# Mutating a nanobody against the molybdopterin synthase sulfur carrier subunit

The target was the molybdopterin synthase sulfur carrier subunit of a Thermoproteota archaeon: MPLVKVKLYMSFREIAGSEEISLYLPDGATVADMLEEISKELPELGRRIEKEDYILMKGGRWPKPHEKLSEGDEFALFPPVGGGSPEVL

The starting nanobody, numbered sequentially like the target, was: QVQLVESGGGLVQAGGSLRLSCAASGYTVSDYLNGWYRQAPGKERELVAGIDTGGDSTYYADSVKGRFTISRDNAKNTVYLQMNSLKPEDTAVYYCAAIDVNSFTPAYWGQGTQVTVSS

Computed backbone of the complex, before any changes:
């Protein structure tokens, strides 16, 4: 059962009350399965995921839903809004 | 010395198309995640399209999937956003950004280009 970590950013930290979550998933589980498990554990995040109101990154790329999980995989999960102050404007 | 210059915005009828360009200088676009954000009046700035350093993975917000296409020309150090089937709700200031691959936060922003879609 691979162990994966999901680091939370921005308002998702407040919603979850944590800066990260760790998940054990069955062998052969996918990114989509990981997101479904997050939704079960954290229903408020689940509502955002259901609405596609999130960004999920693996390293420097956007992983595909059918991508299989490996032991020690790390992801970043954050909202698509609030990407910094427009102060530079 | 870093500069991102957006162009290609303007006024367009619903159903029309625009192509935005983001010409970068002072850095290499393929060293960053590249994103297009938009901000409508009274709303938060949101990421609508992104492309990774290799050009192999992309992101699209649900509201623009199938209508917008992000692309990159490394020889011209330029990032594009092709916007088709435009709707009034696409009206916003559009910003390109170079996003740091380690922090997932924008390191550099353009000044923005206005897109207005009339019904």
């Amino acid at each position: 059962m691979p162990l994966v970590k999901v680091k939370l950013y921005m308002s998702f930290r407040e919603i979850a009350g944590s800066e990260e979550i760790s998940l054990y998933l069955p062998d052969g589980a996918t990114v989509a399965d990981m997101l479904e498990e997050i939704s079960k554990e954290l229903p408020e995040l689940g509502r955002r995921i259901e609405k596609e109101d999130y960004i999920l990154m693996k390293g420097g790329r956007w992983p595909k839903p059918h991508e299989k999980l490996s032991e020690g995989d790390e992801f970043a999960l954050f909202p698509p809004v609030g990407g910094g102050s427009p102060e530079v404007l | 010395q870093v500069q991102l210059v957006e162009s290609g915005g303007g006024l367009v009828q619903a159903g029309g198309s625009l192509r935005l360009s983001c010409a970068a200088s002072g850095y290499t676009v393929s060293d960053y995640l590249n994103g297009w954000y938009r901000q409508a009046p009274g709303k938060e700035r949101e990421l609508v399209a992104g492309i990774d350093t290799g050009g192999d993975s992309t992101y699209y917000a649900d509201s623009v999937k199938g209508r917008f296409t992000i692309s990159r020309d490394n020889a011209k150090n330029t990032v594009y956003l092709q916007m088709n089937s435009l709707k009034p709700e696409d009206t916003a200031v559009y910003y390109c950004a170079a996003i740091d691959v380690n922090s997932f936060t924008p390191a550099y922003w353009g000044q923005g280009t206005q897109v207005t879609v009339s019904s």

All structures and effects on binding were predicted computationally, and none was measured.

## 1. L33Y and T58Q

The first mutant, combining L33Y in CDR1 with T58Q in CDR2, scored far below the starting design. Binder L33 had rested against target M57, G60 and W62, while T58 only grazed W62. Tyrosine may have been too bulky for that patch, but no reliable pose emerged to show it.

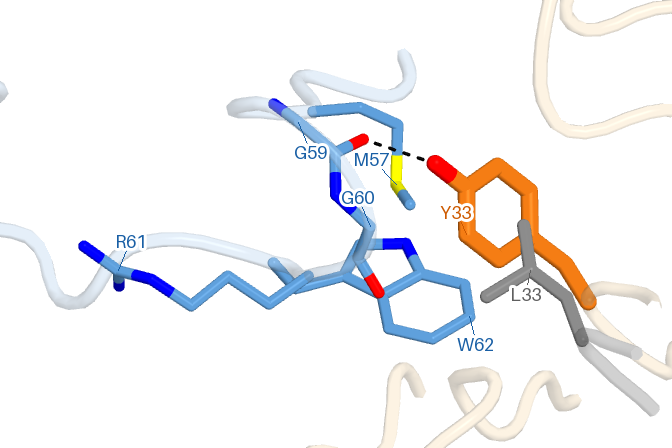
L33Y near target M57, G60 and W62, with the old side chain gray, the new one orange and target residues blue. Throughout, dashed lines are the polar contacts of just the one model drawn; a bond that most other predictions lack is treated as absent in the text.

## 2. G50D and S57T

Two CDR2 mutations, G50D and S57T, also scored far below the start. Binder G50 had lain at the edge of target W62, while S57 packed against that tryptophan and hydrogen-bonded to its backbone. The mutant could not be placed confidently. Threonine retains a hydroxyl, so the new charge at position 50 seemed the likelier problem.

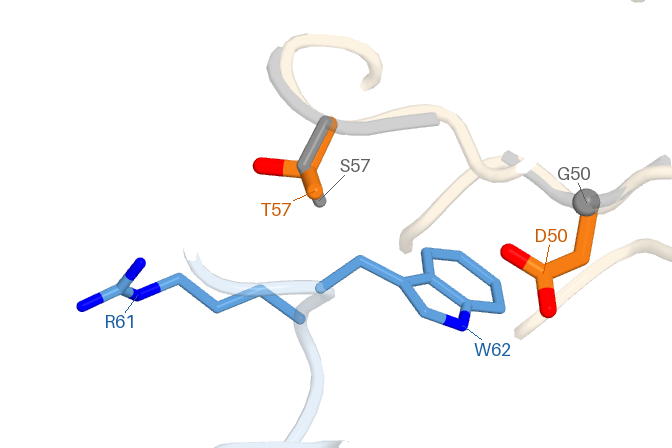
S57T and G50D, laid onto the earlier pose, near target R61 and W62.

## 3. G50M and Y59I

With G50M and Y59I in CDR2, the design scored below the start. Binder Y59 had leaned on target I55 and W62. Isoleucine kept the hydrophobicity without the broad ring, and methionine added bulk where glycine had none. The pose was uncertain, and either could have been responsible.

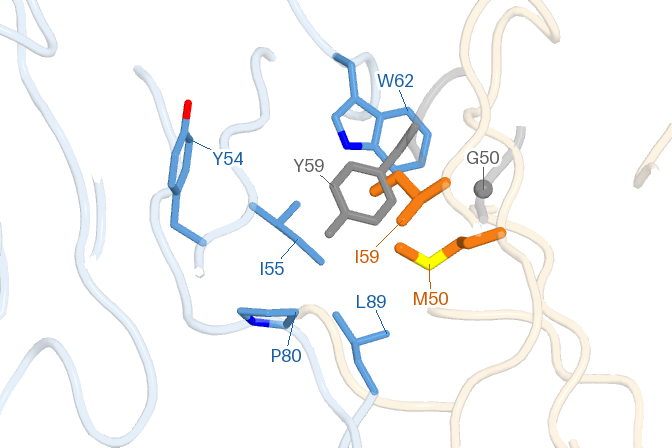
Y59I and G50M with target I55, W62 and P80.

## 4. Y59R and F104T

Pairing Y59R in CDR2 with F104T in CDR3 gave a score below the start. Binder F104 had covered target M57, G59, A76 and F78. Exchanging two aromatic rings for charged and small polar side chains probably sacrificed hydrophobic packing, although no dependable pose was found.

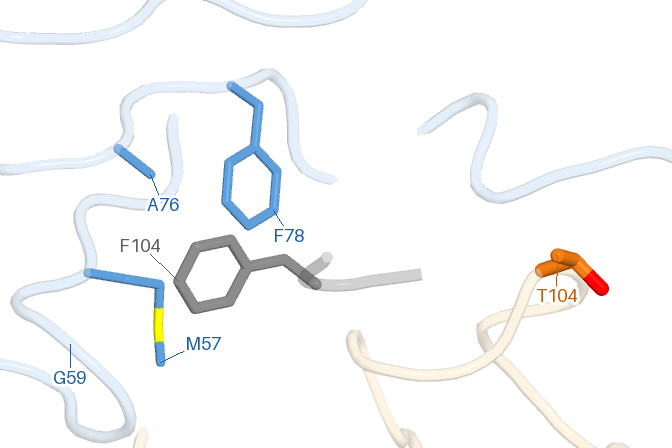
F104T, laid onto the earlier pose, with target M57, G59, A76 and F78.

## 5. L33F and T58I

The L33F and T58I mutant scored below the start. Its binding mode was again unresolved. Both mutants with an aromatic residue at binder position 33 had now fared poorly, suggesting limited room beside target M57 and W62, but both also altered position 58.

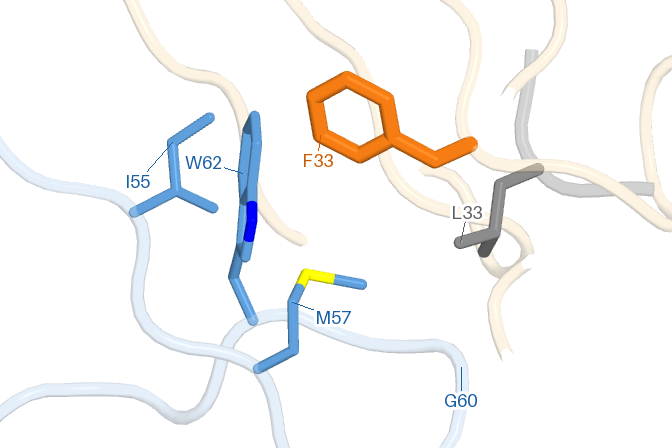
L33F near target M57, G60 and W62.

## 6. T58Y and F104Y

Introducing two tyrosines, T58Y and F104Y, gave a score above the start. Binder Y104 preserved the ring's packing against target M57, A76 and F78, traded contact with G59 for G60, and hydrogen-bonded to the G60 backbone. Binder T105 also reached target L89, whereas Y58 still only brushed W62. The added hydroxyl at 104 offered a plausible explanation, though it was not tested alone. Both mutations were carried forward.

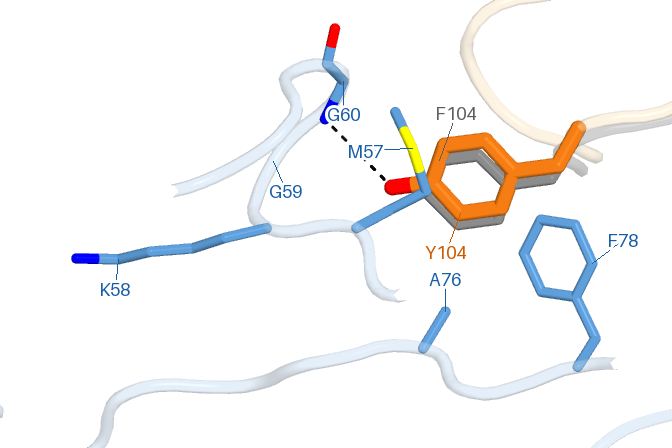
F104Y among target M57, G59, G60, A76 and F78.

## 7. L33A and Y58T

Combining L33A with the reversion Y58T scored far below the best design so far. Binder A33 kept target W62 but lost M57, and T58 only skimmed W62 and K64. Binder Y104 lost its hydrogen bond and packing with target G60, and T105 left L89. New contacts, from binder S57 to target R61 and binder V101 to target G60, apparently did not compensate.

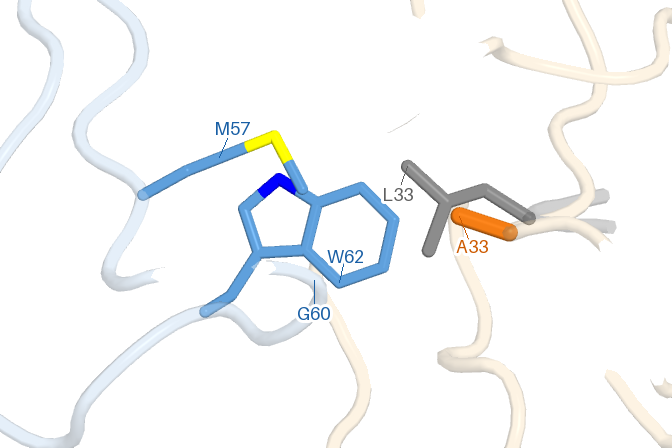
L33A with target M57, G60 and W62.

## 8. D52L and Y59I

The CDR2 pair D52L and Y59I scored far below the best design so far, without a trustworthy pose. Binder D52 had lain against target R61 and W62, where a carboxylate complements the arginine and leucine cannot. The aromatic ring at binder position 59 was also removed, so the causes could not be separated.

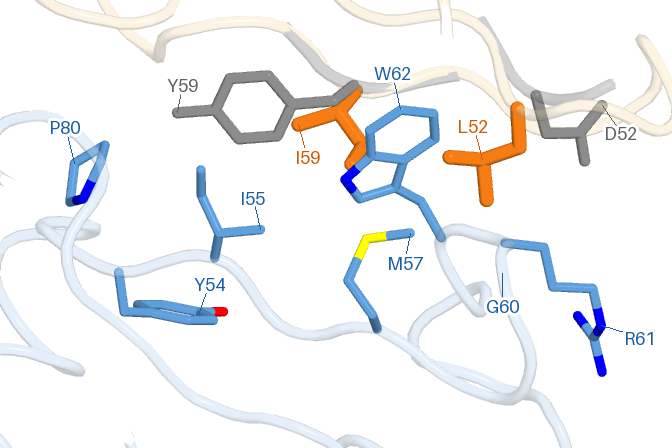
Y59I and D52L, laid onto the earlier pose, near target I55, R61 and W62.

## 9. L33A

On its own, L33A scored below the best design so far. The shortened side chain again missed target M57, and binder Y104 and T105 lost the same contacts as in mutant 7, although binder V101 and W109 gained target G60 and S85, respectively. Alanine was probably too small to fill the site. The milder decline than in mutant 7 implied that Y58 also contributed, despite its marginal contact.

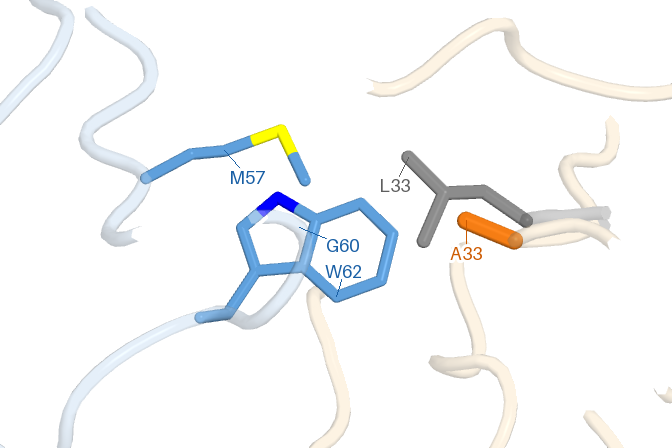
L33A beside target M57, G60 and W62.

## 10. G50K and P106S

G50K, together with P106S in CDR3, scored far below the best design so far. No convincing pose was obtained. Lysine may have crowded target W62, while serine replaced a rigid proline that had packed against target L89. Every replacement of binder G50 had scored poorly, though always alongside another mutation.

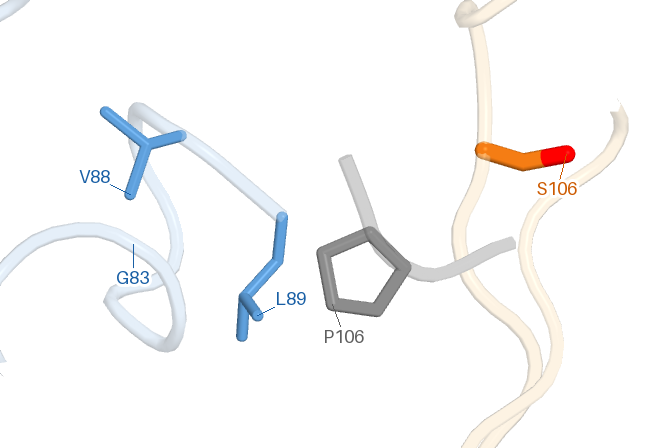
P106S, laid onto the earlier pose, near target G83, V88 and L89.

## 11. D56G and A107S

D56G in CDR2 and A107S in CDR3 scored level with the best design so far and were not retained. Neither position made steady contact with the target before or after mutation. Binder Y104 stopped packing against target G60, at no evident cost.

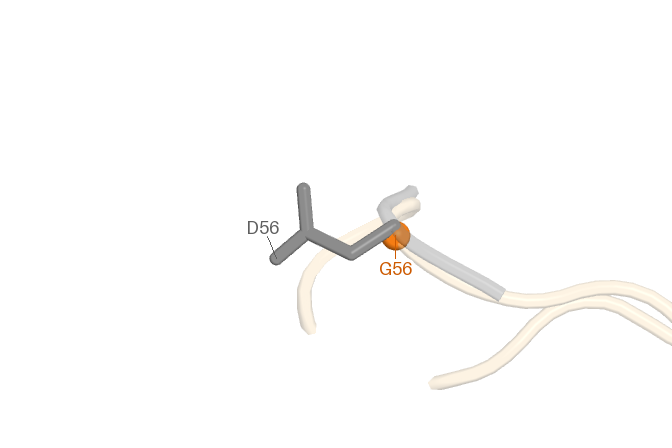
D56G, with no target residue close enough to draw.

## 12. N102L

The CDR3 mutation N102L left the score essentially unchanged and was set aside. Neither asparagine nor leucine consistently touched the target, so the added hydrophobicity presumably had nothing to bury against. The contact between binder T105 and target L89 disappeared, suggesting that it was dispensable.

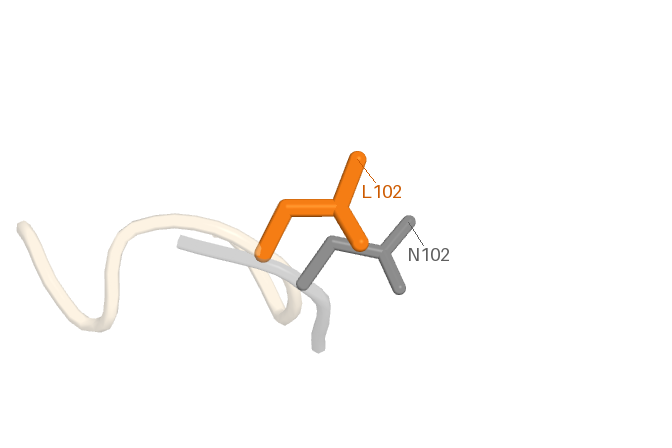
N102L, with no target residue near enough to show.

## 13. S57T

S57T alone roughly matched the best design so far and was not kept. Threonine preserved the packing and backbone hydrogen bond with target W62 and added contact with R61, while binder Y104 and T105 lost their packing on target G60 and L89. This tolerance pointed to G50D as the main liability in mutant 2, although the backgrounds differed.

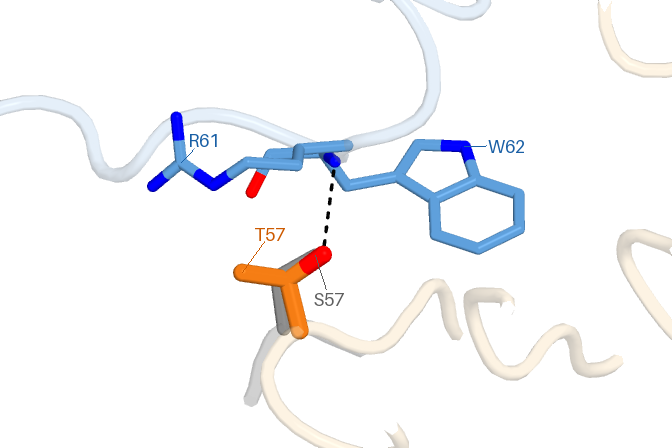
S57T beside target R61 and W62.

## 14. I51E and Y58F

The CDR2 mutant carrying I51E and Y58F scored about the same as the best design so far and was not adopted. Both positions remained on the fringe of target W62, and packing on target G60 and L89 lapsed as in mutant 13. The hydroxyl of binder Y58 appeared unnecessary in this pose.

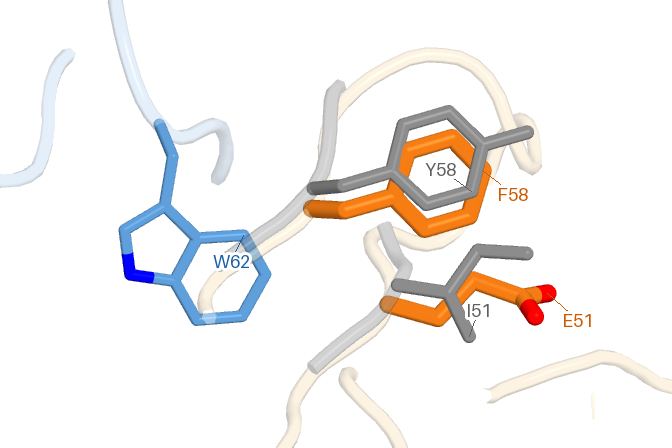
I51E and Y58F near target W62.

## 15. L33P

L33P scored above the best design so far and was carried forward. Proline retained leucine's contacts with target M57 and W62 and added G60. Binder I99 now met target W62, and V101 met G59. Binder Y104 left target G60 and hydrogen-bonded to the G59 backbone instead, while T105 lost L89. The compact ring probably supplied packing that alanine lacked without aromatic bulk, and may have stiffened CDR1.

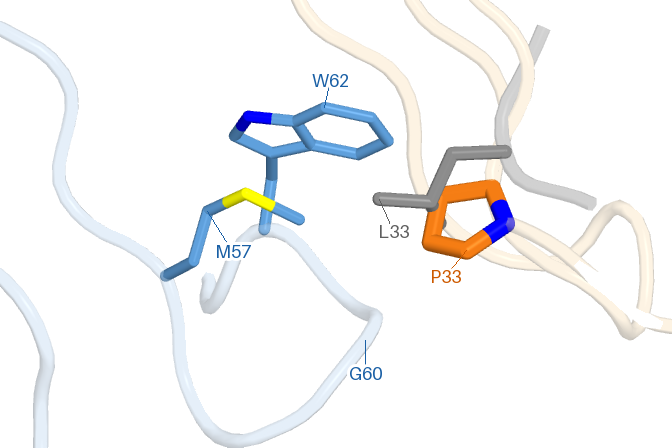
L33P with target M57, G60 and W62.

## 16. S57V and A107S

Adding S57V and A107S produced a score above the best design so far, and both were retained. Valine gave up serine's hydrogen bond to target W62 and scarcely touched that residue, while position 107 remained without steady contact.

The pose shifted. Binder D52 formed a salt bridge with target R61, and framework Y37 reached target G82. Binder L47 packed against target P80 but lost both its backbone hydrogen bond there and its contact with I55, while P33 left target W62. Losing the serine anchor may have permitted this arrangement, but S57V was never tested alone.

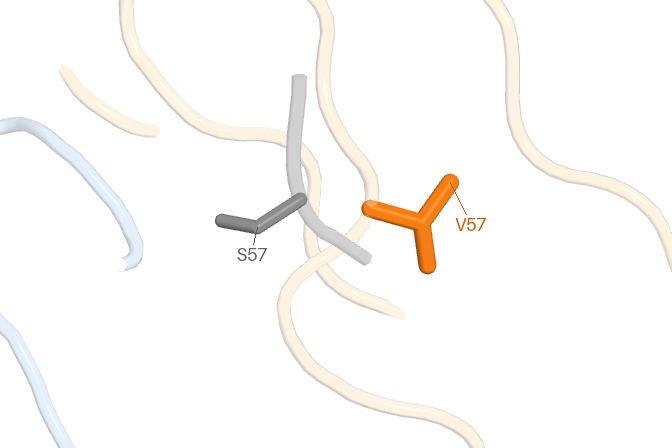
S57V, with the old binder laid onto the new pose and no target residue close enough to draw.

## 17. Y58T

Reverting the tyrosine, Y58T, scored below the best design so far and was discarded. In the shifted pose, binder Y58 packed against target I55, M57 and W62. Threonine kept the last two but missed I55, suggesting that this patch needed the reach of a larger side chain.

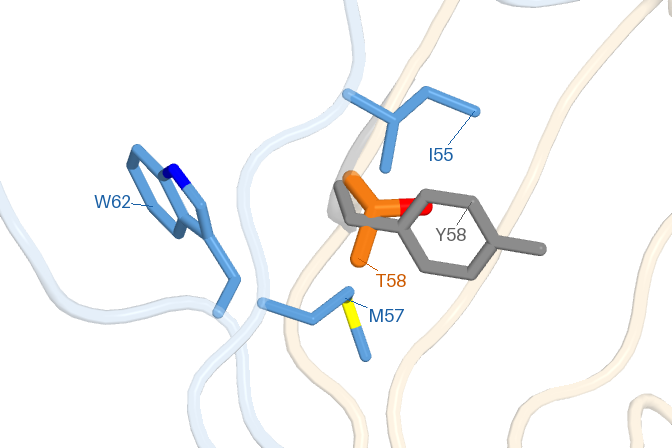
Y58T with target I55, M57 and W62.

## What the predictions favored

The best design overall was mutant 16, carrying L33P, S57V, T58Y, F104Y and A107S. It scored far above the start, with a confidently predicted interface.

Its sequence was: QVQLVESGGGLVQAGGSLRLSCAASGYTVSDYPNGWYRQAPGKERELVAGIDTGGDVYYYADSVKGRFTISRDNAKNTVYLQMNSLKPEDTAVYYCAAIDVNSYTPSYWGQGTQVTVSS

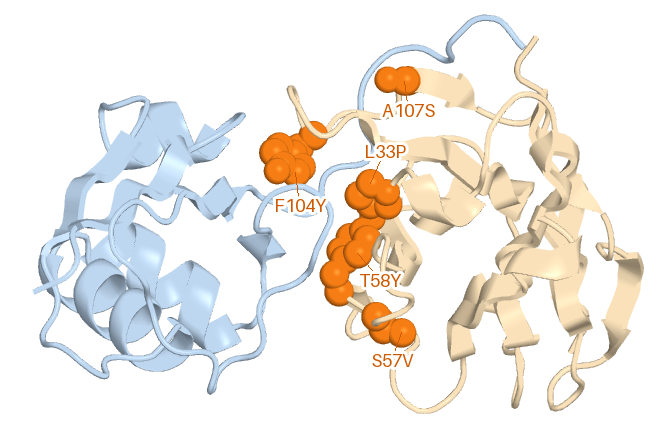
The final complex, with the target pale blue, the binder pale orange and side chains differing from the start as orange spheres.

The predictions favored hydrophobic coverage around target M57. This came from a compact proline at binder position 33, an aromatic ring at 58 spanning target I55 to W62, and tyrosine at 104, which also reached target Y9, A76 and F78 and hydrogen-bonded to the G59 backbone. Binder Y59 extended the packing over target I55 and P80.

Complementary polar groups bordered this core. Binder D52 and D56 paired with target R61, D56 also with target K64, and framework K65 with target E52, while binder T53 hydrogen-bonded to the target's G60 backbone. The acid at 56 had seemed dispensable before the pose shifted and was not retested.

The predictions argued against alanine at binder position 33 and threonine at 58. On the weaker evidence of paired mutations, they also disfavored aromatics at 33, replacing G50, D52 or P106, and removing the rings at 59 or 104.